# Mutating a minibinder against a DUF424 family protein

The target is a DUF424 family protein from Candidatus Woesearchaeota archaeon.

Target sequence: MFYYKIHESHAGYLIAACDKSICGKTLKSKGLEFHVNPRFYKDKTASPTQMKKLLQIASSANLIGKDVVQLAVDLGLIDKENVIKIQGIPHAQVVVVQL

Starting binder: GKIRVHFNLISQQKFKKEIKKSLSKEELEELDKIFKKYDPSDPFFSYHLLIKYALSNIPFGEDDPLSEEIKKKIREAIKNSGGFKIEEI

Predicted structure:
Amino acid sequence: MFYYKIHESHAGYLIAACDKSICGKTLKSKGLEFHVNPRFYKDKTASPTQMKKLLQIASSANLIGKDVVQLAVDLGLIDKENVIKIQGIPHAQVVVVQL
Amino acid sequence: GKIRVHFNLISQQKFKKEIKKSLSKEELEELDKIFKKYDPSDPFFSYHLLIKYALSNIPFGEDDPLSEEIKKKIREAIKNSGGFKIEEI
């Protein structure tokens, strides 16, 4: 299960999504600190099936968590070579741009 | 066509370093004001907007907060940072 929040603008919208279990935590690694901020990630919940649909229609994504990042990799939205780990937790971002 | 731009927290740190070389203090303050207007209080959203406005060929008209001069500097900073992967889709 996941938390997510939609952030809208004139340029499209961003889905911020995280694994439910890590929301509100601050993750620390050498040279990196990442707060899984509920204000940014927590608005609604989603099942894996619902999250797949949301990720496919969003023009941008900011993802933190083992399960949500793996889901996006499986969908081909995130290249696993661009995933970093913060305290062992996967993180990746993507934006689609019209040329 | 479309591109997919992949990035992460490390990319953002590298980009910050590059953009500070290119923009004046006044231009950086203006960017901060503009994106705080559109960012619902989180800097992660600002990076997505910067990338969309700077790399898109779609005209945003009056809703576009960035001049072409600033967009060129942002595009160069993205390229020079080395932290972003661009995928054609």
């Amino acid at each position: 299960m996941f938390y997510y929040k939609i952030h809208e603008s004139h340029a499209g919208y961003l889905i911020a999504a995280c694994d439910k279990s890590i929301c509100g935590k601050t993750l620390k690694s050498k040279g990196l600190e990442f707060h899984v901020n509920p204000r940014f990630y927590k608005d609604k919940t989603a099942s894996p099936t619902q999250m797949k649909k949301l990720l496919q229609i969003a023009s941008s994504a900011n993802l933190i968590g083992k399960d949500v990042v793996q889901l996006a990799v499986d969908l081909g939205l995130i290249d696993k070579e661009n995933v970093i780990k913060i305290q062992g937790i996967p993180h990746a971002q993507v934006v689609v741009v019209q040329l | 066509g479309k591109i997919r731009v992949h990035f992460n927290l490390i990319s953002q740190q590298k980009f910050k370093k590059e953009i500070k070389k290119s923009l004046s203090k006044e231009e950086l303050e203006e960017l901060d004001k503009i994106f705080k207007k559109y960012d619902p209080s989180d800097p992660f959203f600002s990076y997505h907007l910067l990338i969309k406005y700077a790399l898109s060929n779609i005209p945003f008209g009056e809703d576009d907060p960035l001049s072409e001069e600033i967009k060129k500097k942002i595009r160069e900073a993205i390229k020079n940072s080395g932290g972003f992967k661009i995928e054609e889709i």

All structures and outcomes here are computed from predicted binding interfaces, not measured.

## Round 1: leucine in place of Ile3, asparagine in place of His6, phenylalanine in place of Asp64

These binder mutations are predicted to be beneficial, and the variant becomes the incumbent, the design that subsequent mutations build on and must beat. In the binder's first strand, His6 rested against target Ile78, Asp79 and Asn82. Asn6 hydrogen-bonds to the backbone of target Leu77 and Asp79, a job suited to its short amide. Leu3 keeps the backbone pairing with target Val97, while Phe64 makes no lasting contact. Asn6 is a plausible contributor, but its effect is not isolated.

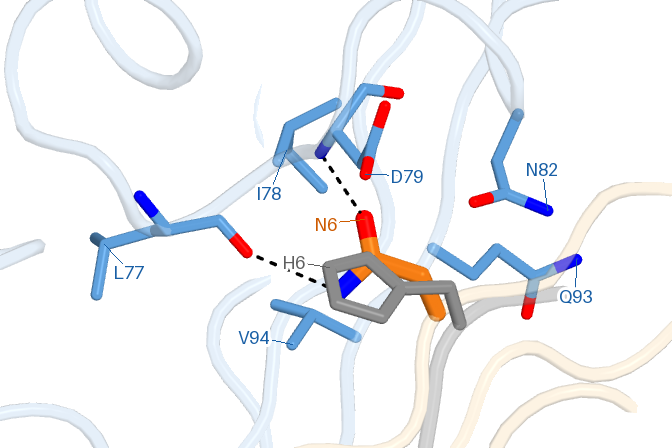
Asparagine (orange) in place of His6 (gray), with target residues including Leu77, Asp79 and Asn82 in blue. The close-ups each come from a single predicted structure, whose polar contacts are dashed; the discussion ignores those that don't recur across predictions.

## Round 2: isoleucine in place of Leu3 and Val5, valine in place of Leu55, serine in place of Asp63

Predicted affinity falls, and the incumbent stays. Both strand positions retain their backbone bonds to target Val97 and Val95. In the binder's third helix, however, Leu55 lay against target Val97, whereas the shorter valine only grazes target Leu99. Lost hydrophobic reach may be part of the cost.

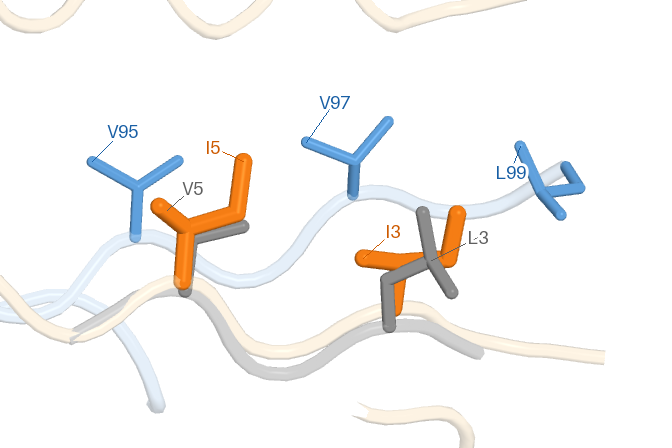
Isoleucine in place of Leu3 and Val5, beside target Val95, Val97 and Leu99.

## Round 3: glutamate in place of Arg4, alanine in place of Tyr38, tyrosine in place of Phe44

This variant comes out far behind in the prediction. Glu4 lacks arginine's hydrogen bond to the backbone of target Gly76, consistent with replacing a donor by an acceptor. Ala38, in the second helix, no longer reaches target Ser9. Tyr44, in the third, keeps target Phe34 but loses Phe40. Any of these losses could matter.

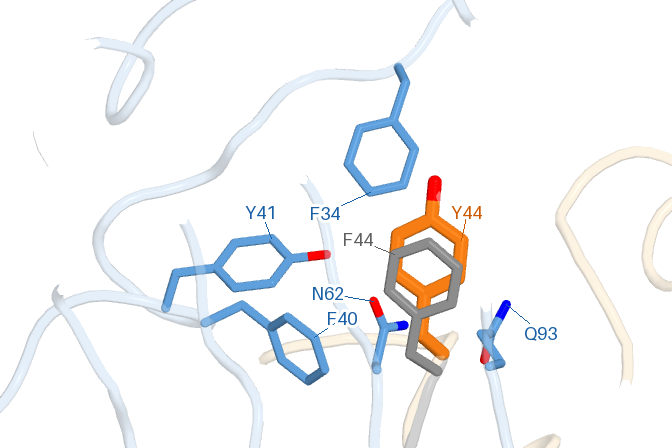
Tyrosine in place of Phe44, near target Phe34, Phe40 and Tyr41.

## Round 4: alanine in place of Leu9, arginine in place of Phe44, leucine in place of Tyr53

The combination is predicted to be neutral and is not adopted. Ala9, in the first helix, still touches target Leu32 and adds Phe34. Arg44 leaves target Phe34 but stays against Phe40, hydrogen-bonding to Tyr41 and the His35 backbone there. Leu53 forfeits tyrosine's bond to the backbone of target Ala11, so gains and losses may cancel.

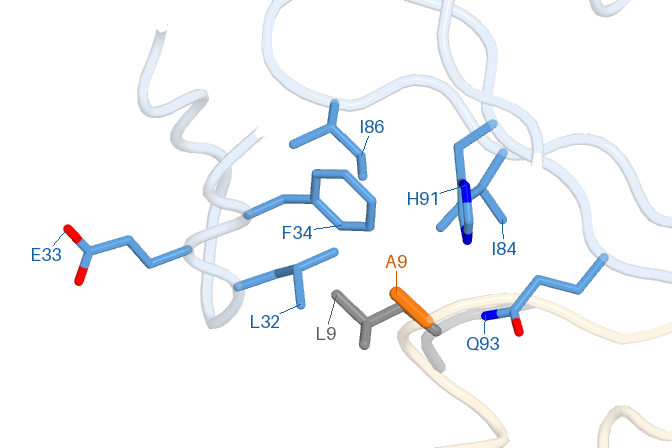
Alanine in place of Leu9, near target Leu32, Phe34 and His91.

## Round 5: tyrosine in place of Val5, Leu9 and His48, isoleucine in place of Asn8

The set is predicted to be strongly deleterious. The binder cannot be placed reliably on the target, so its new contacts are unknown. In the incumbent, Asn8 bonds to the backbone of target Asn82, and His48 bonds to target Ser60 and Gln93. Disrupting these bonds or crowding the interface with tyrosines might be responsible.

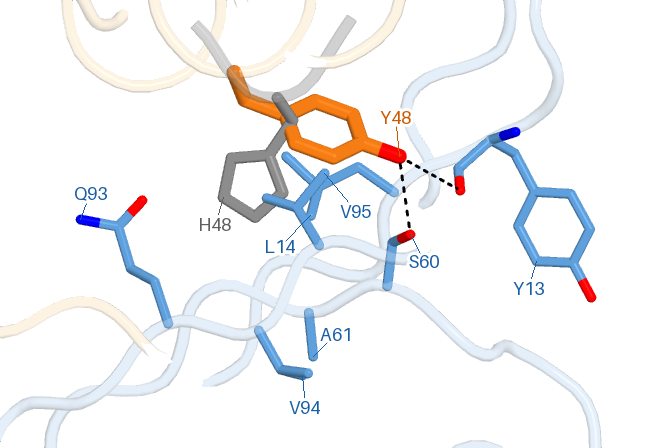
Tyrosine in place of His48, with target Leu14, Ser60 and Gln93.

## Round 6: isoleucine in place of Gly1, serine in place of Phe7 and Leu9

Predicted affinity falls sharply. The binder's Phe7 ring covered target Gln93, Val94 and Val95. Serine preserves the strand pairing and adds a hydrogen bond to Gln93, but cannot supply that surface. Ser9 exchanges target Leu32 for Phe34, and Ile1 adds packing against target Leu99. The lost nonpolar contact probably outweighs these additions.

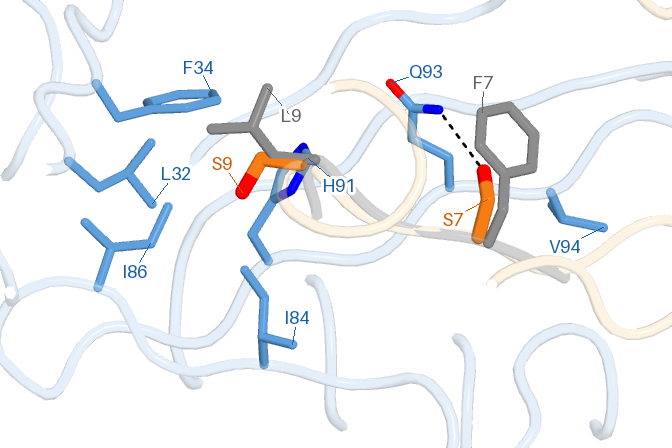
Serine in place of Phe7 and Leu9, near target Leu32, Phe34 and Gln93.

## Round 7: tyrosine in place of Ile10, valine in place of Asp42, threonine in place of Phe45

The variant underperforms in silico. From the third helix, Phe45 spanned target His7, Glu8, Ser9, Tyr13 and Leu14, of which the small threonine reaches only Leu14. Val42 still meets target Phe40, and Tyr10 gains a bond to the backbone of target Lys30. The shrunken footprint at binder position 45 is a likely cost.

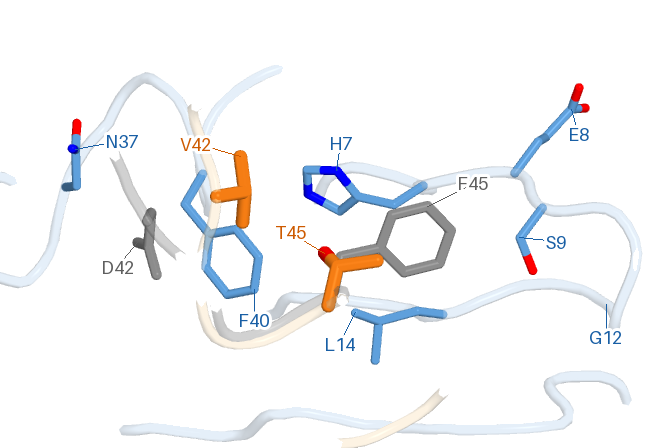
Threonine in place of Phe45 and valine in place of Asp42, near target His7, Leu14 and Phe40.

## Round 8: alanine in place of Leu9, leucine in place of Ile10 and Asn57, arginine in place of Phe44

These mutations are expected to enhance affinity, and all four enter the new incumbent. Ala9 nestles against target Leu32, Phe34 and His91. Arg44 again combines packing against target Phe40 with a bond to the His35 backbone, as its long stem and polar tip allow. Nearby, binder Asp42 gains a bond to target Asn37, and binder His48 gains one to the backbone of target Tyr13.

Leu10 only brushes target Leu32 and Ile84, which isoleucine contacted, while loop residue Leu57 stays against target Leu99. Ala9 and Arg44 were also in the neutral round 4, so the difference may lie in Leu10, Leu57 or keeping Tyr53. The contacts do not settle which.

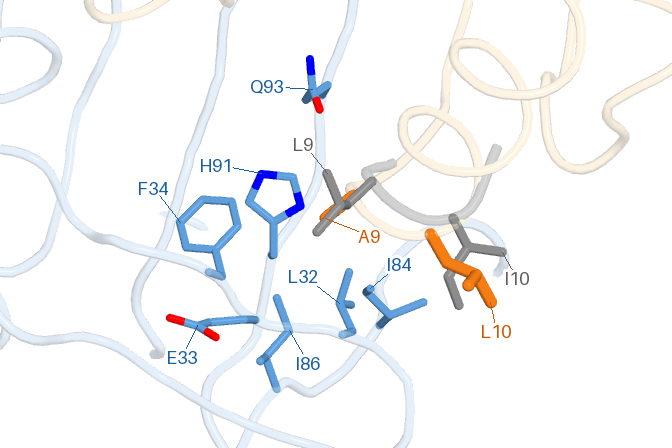
Alanine in place of Leu9 and leucine in place of Ile10, near target Leu32, Phe34, Ile84 and His91.

## Round 9: asparagine in place of Leu49, leucine in place of Phe60, proline in place of Glu62

This design comes out behind in the prediction. Leu49, in the third helix, sat against target Ala11 and Gly12, and asparagine trades that for a hydrogen bond to target Ser9. In the binder's loop, Leu60 picks up target Ala11, while Pro62 stays off the interface. The new bond may not repay the lost packing and the cost of removing water from an amide.

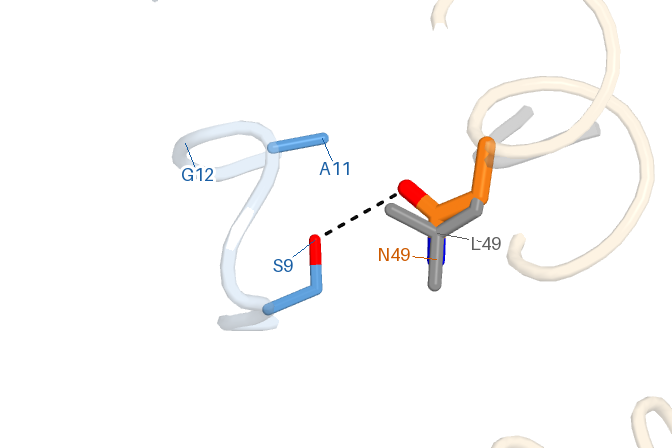
Asparagine in place of Leu49, beside target Ser9, Ala11 and Gly12.

## Round 10: asparagine in place of Leu49 and Pro65, lysine in place of Ile58

The mutations are expected to reduce affinity. Asn49 repeats its trade of packing for a bond to target Ser9. Ile58 only skimmed target Gln98, and neither Lys58 nor Asn65 holds a contact. Two setbacks sharing Asn49 suggest that leucine suits this site better, although neither tests it alone.

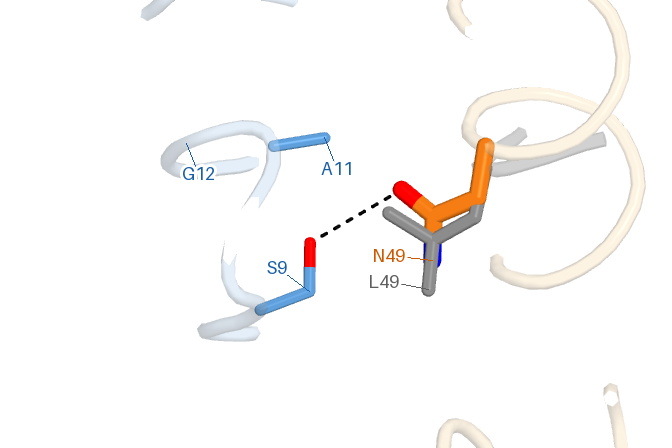
Asparagine in place of Leu49, with target Ser9, Ala11 and Gly12.

## Round 11: serine in place of Gly1, leucine in place of Phe7, aspartate in place of Tyr38, tyrosine in place of Phe45

Predicted affinity falls steeply. Ser1 preserves glycine's backbone bonds, but Leu7 loses target Val95, Asp38 loses target Ser9, and Tyr45 has no stable contact with the target. With three positions losing contacts together, the blame cannot be assigned to one.

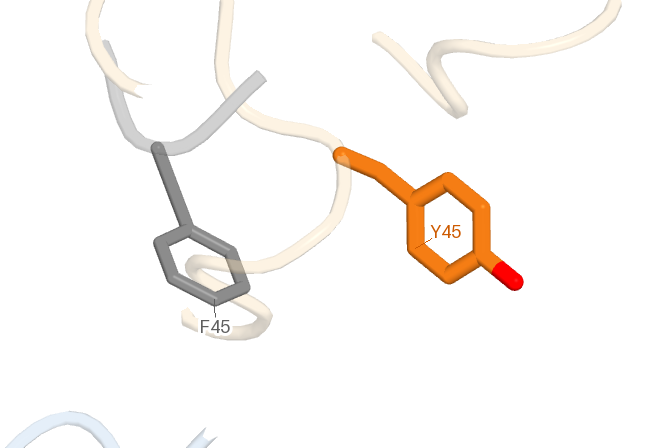
Tyrosine in place of Phe45, with the old binder overlaid on the new pose and no target residue near enough to draw.

## Round 12: serine in place of Asp39, tyrosine in place of Phe45, aspartate in place of Tyr53

The variant comes out level in the prediction, so the incumbent remains. Here Tyr45 retains most of phenylalanine's packing and hydrogen-bonds to target Ser9 and Gly12, suggesting that its detachment in round 11 depended on the accompanying mutations. Ser39 gives up a salt bridge with target Arg39, perhaps offsetting those bonds. Binder position 53 has no lasting contact before or after.

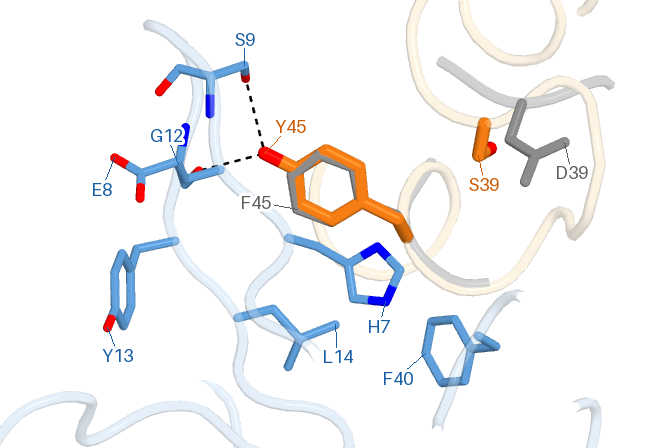
Tyrosine in place of Phe45 and serine in place of Asp39, with target His7, Ser9, Gly12 and Leu14.

## Round 13: aspartate in place of Lys2, valine in place of Phe7, methionine in place of Tyr53

This design underperforms badly in silico. Asp2 keeps lysine's contacts and adds target Val97, while Met53 just grazes target Ala11. Val7 loses target Val95, and its binder neighbours Asn6 and Asn8 lose their bonds to the target backbone. The large ring may help seat this whole stretch.

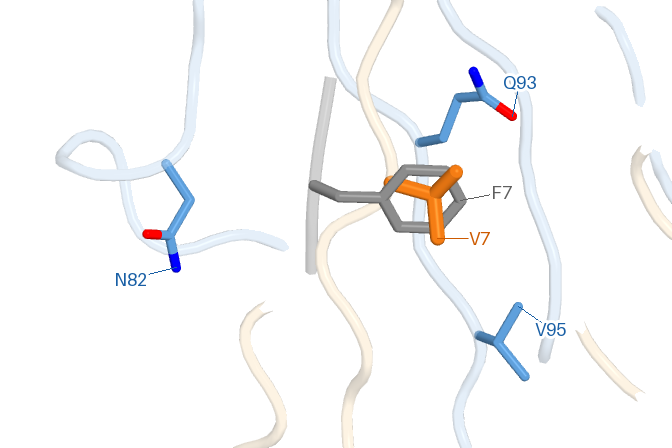
Valine in place of Phe7, near target Asn82, Gln93 and Val95.

## Round 14: asparagine in place of Tyr38, threonine in place of Ser41, glutamine in place of Arg44, proline in place of Leu49

These changes are expected to reduce affinity greatly. Asn38 loses target Ser9, Thr41 loses the bond to target Arg39, and Gln44 releases target His35 and Phe40. Pro49 still touches target Ala11, but proline lacks a backbone NH and may distort the third helix.

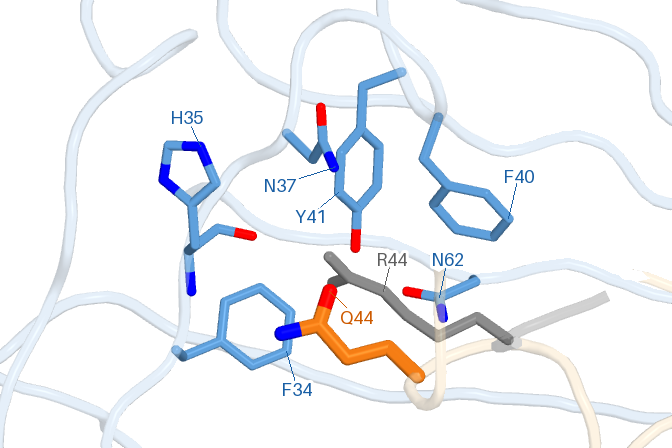
Glutamine in place of Arg44, with target Phe34, His35 and Phe40.

## Round 15: tryptophan in place of Lys2, leucine in place of Asp42 and His48, aspartate in place of Leu57

The variant finishes far behind in the prediction. Trp2 adds contact with target Val97, but Leu42 abandons target Asn37 and Phe40. Leu48 keeps target Val95 while losing Leu14 and the Tyr13 backbone bond, and Asp57 scarcely reaches target Leu99. Leucine's side chain cannot hydrogen-bond, which may explain part of the decline.

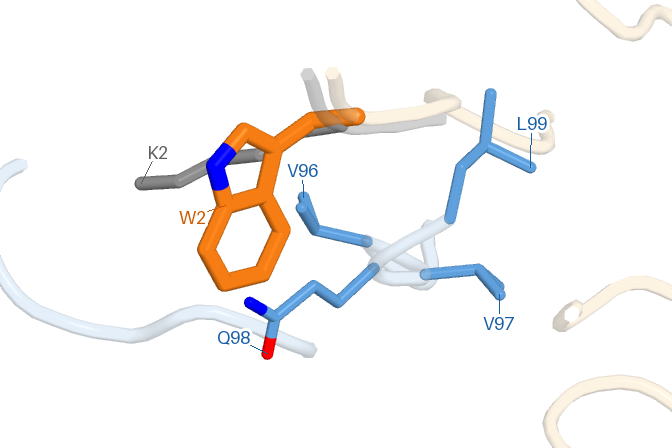
Tryptophan in place of Lys2, beside target Val96, Val97 and Gln98.

## Round 16: glutamine in place of Asn6, tryptophan in place of Phe7, valine in place of Phe45, leucine in place of Tyr53

The combination is predicted to be deleterious and is dropped. Gln6 bonds to target Asp79 but no longer to Leu77, Trp7 keeps phenylalanine's contacts and adds target Val94, and Leu53 stays clear of the target. Val45 gains target Phe40 but surrenders Glu8, Ser9 and Gly12. As in round 7, removing this ring may be costly.

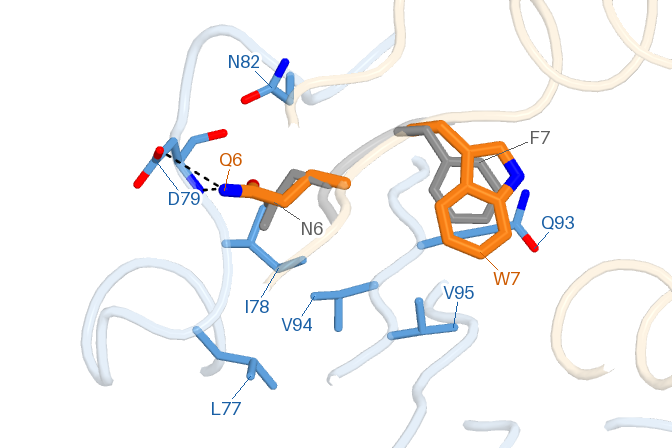
Glutamine in place of Asn6 and tryptophan in place of Phe7, near target Asp79, Gln93, Val94 and Val95.

## What the target wants from a binder

The best design in the predictions is the round 8 incumbent, carrying Leu3, Asn6 and Phe64 from round 1, plus Ala9, Leu10, Arg44 and Leu57.

Final binder: GKLRVNFNALSQQKFKKEIKKSLSKEELEELDKIFKKYDPSDPRFSYHLLIKYALSLIPFGEDFPLSEEIKKKIREAIKNSGGFKIEEI

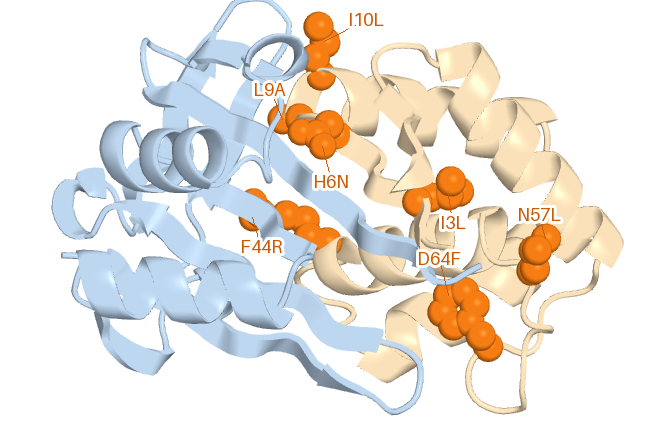
The final complex, with the target pale blue, the binder pale orange and side chains that differ from the start as orange spheres.

Every round combines mutations, so preferences at single positions are inferences. The predictions favor a first strand whose backbone pairs with target Gln93, Val95 and Val97. Along it, they favor hydrogen-bond donors for the target backbone, Arg4 and Asn6, and a large aromatic side chain at binder position 7. Just beyond, alanine suffices at position 9.

In the third helix, they favor an aromatic ring at position 45 to cover target His7 to Leu14, nonpolar Leu49 against target Ala11 and Gly12, and Leu55 reaching target Val97. Binder Asp42, Arg44 and His48 each combine packing with hydrogen bonding, while binder Tyr38 maintains contact with target Ser9.

The predictions disfavor designs that shrink binder Phe7, Tyr38 or Phe45, reverse the charge of Arg4, put asparagine or proline at position 49, or replace His48 with leucine or tyrosine. In these models, a new hydrogen bond seldom appears to make up for lost packing.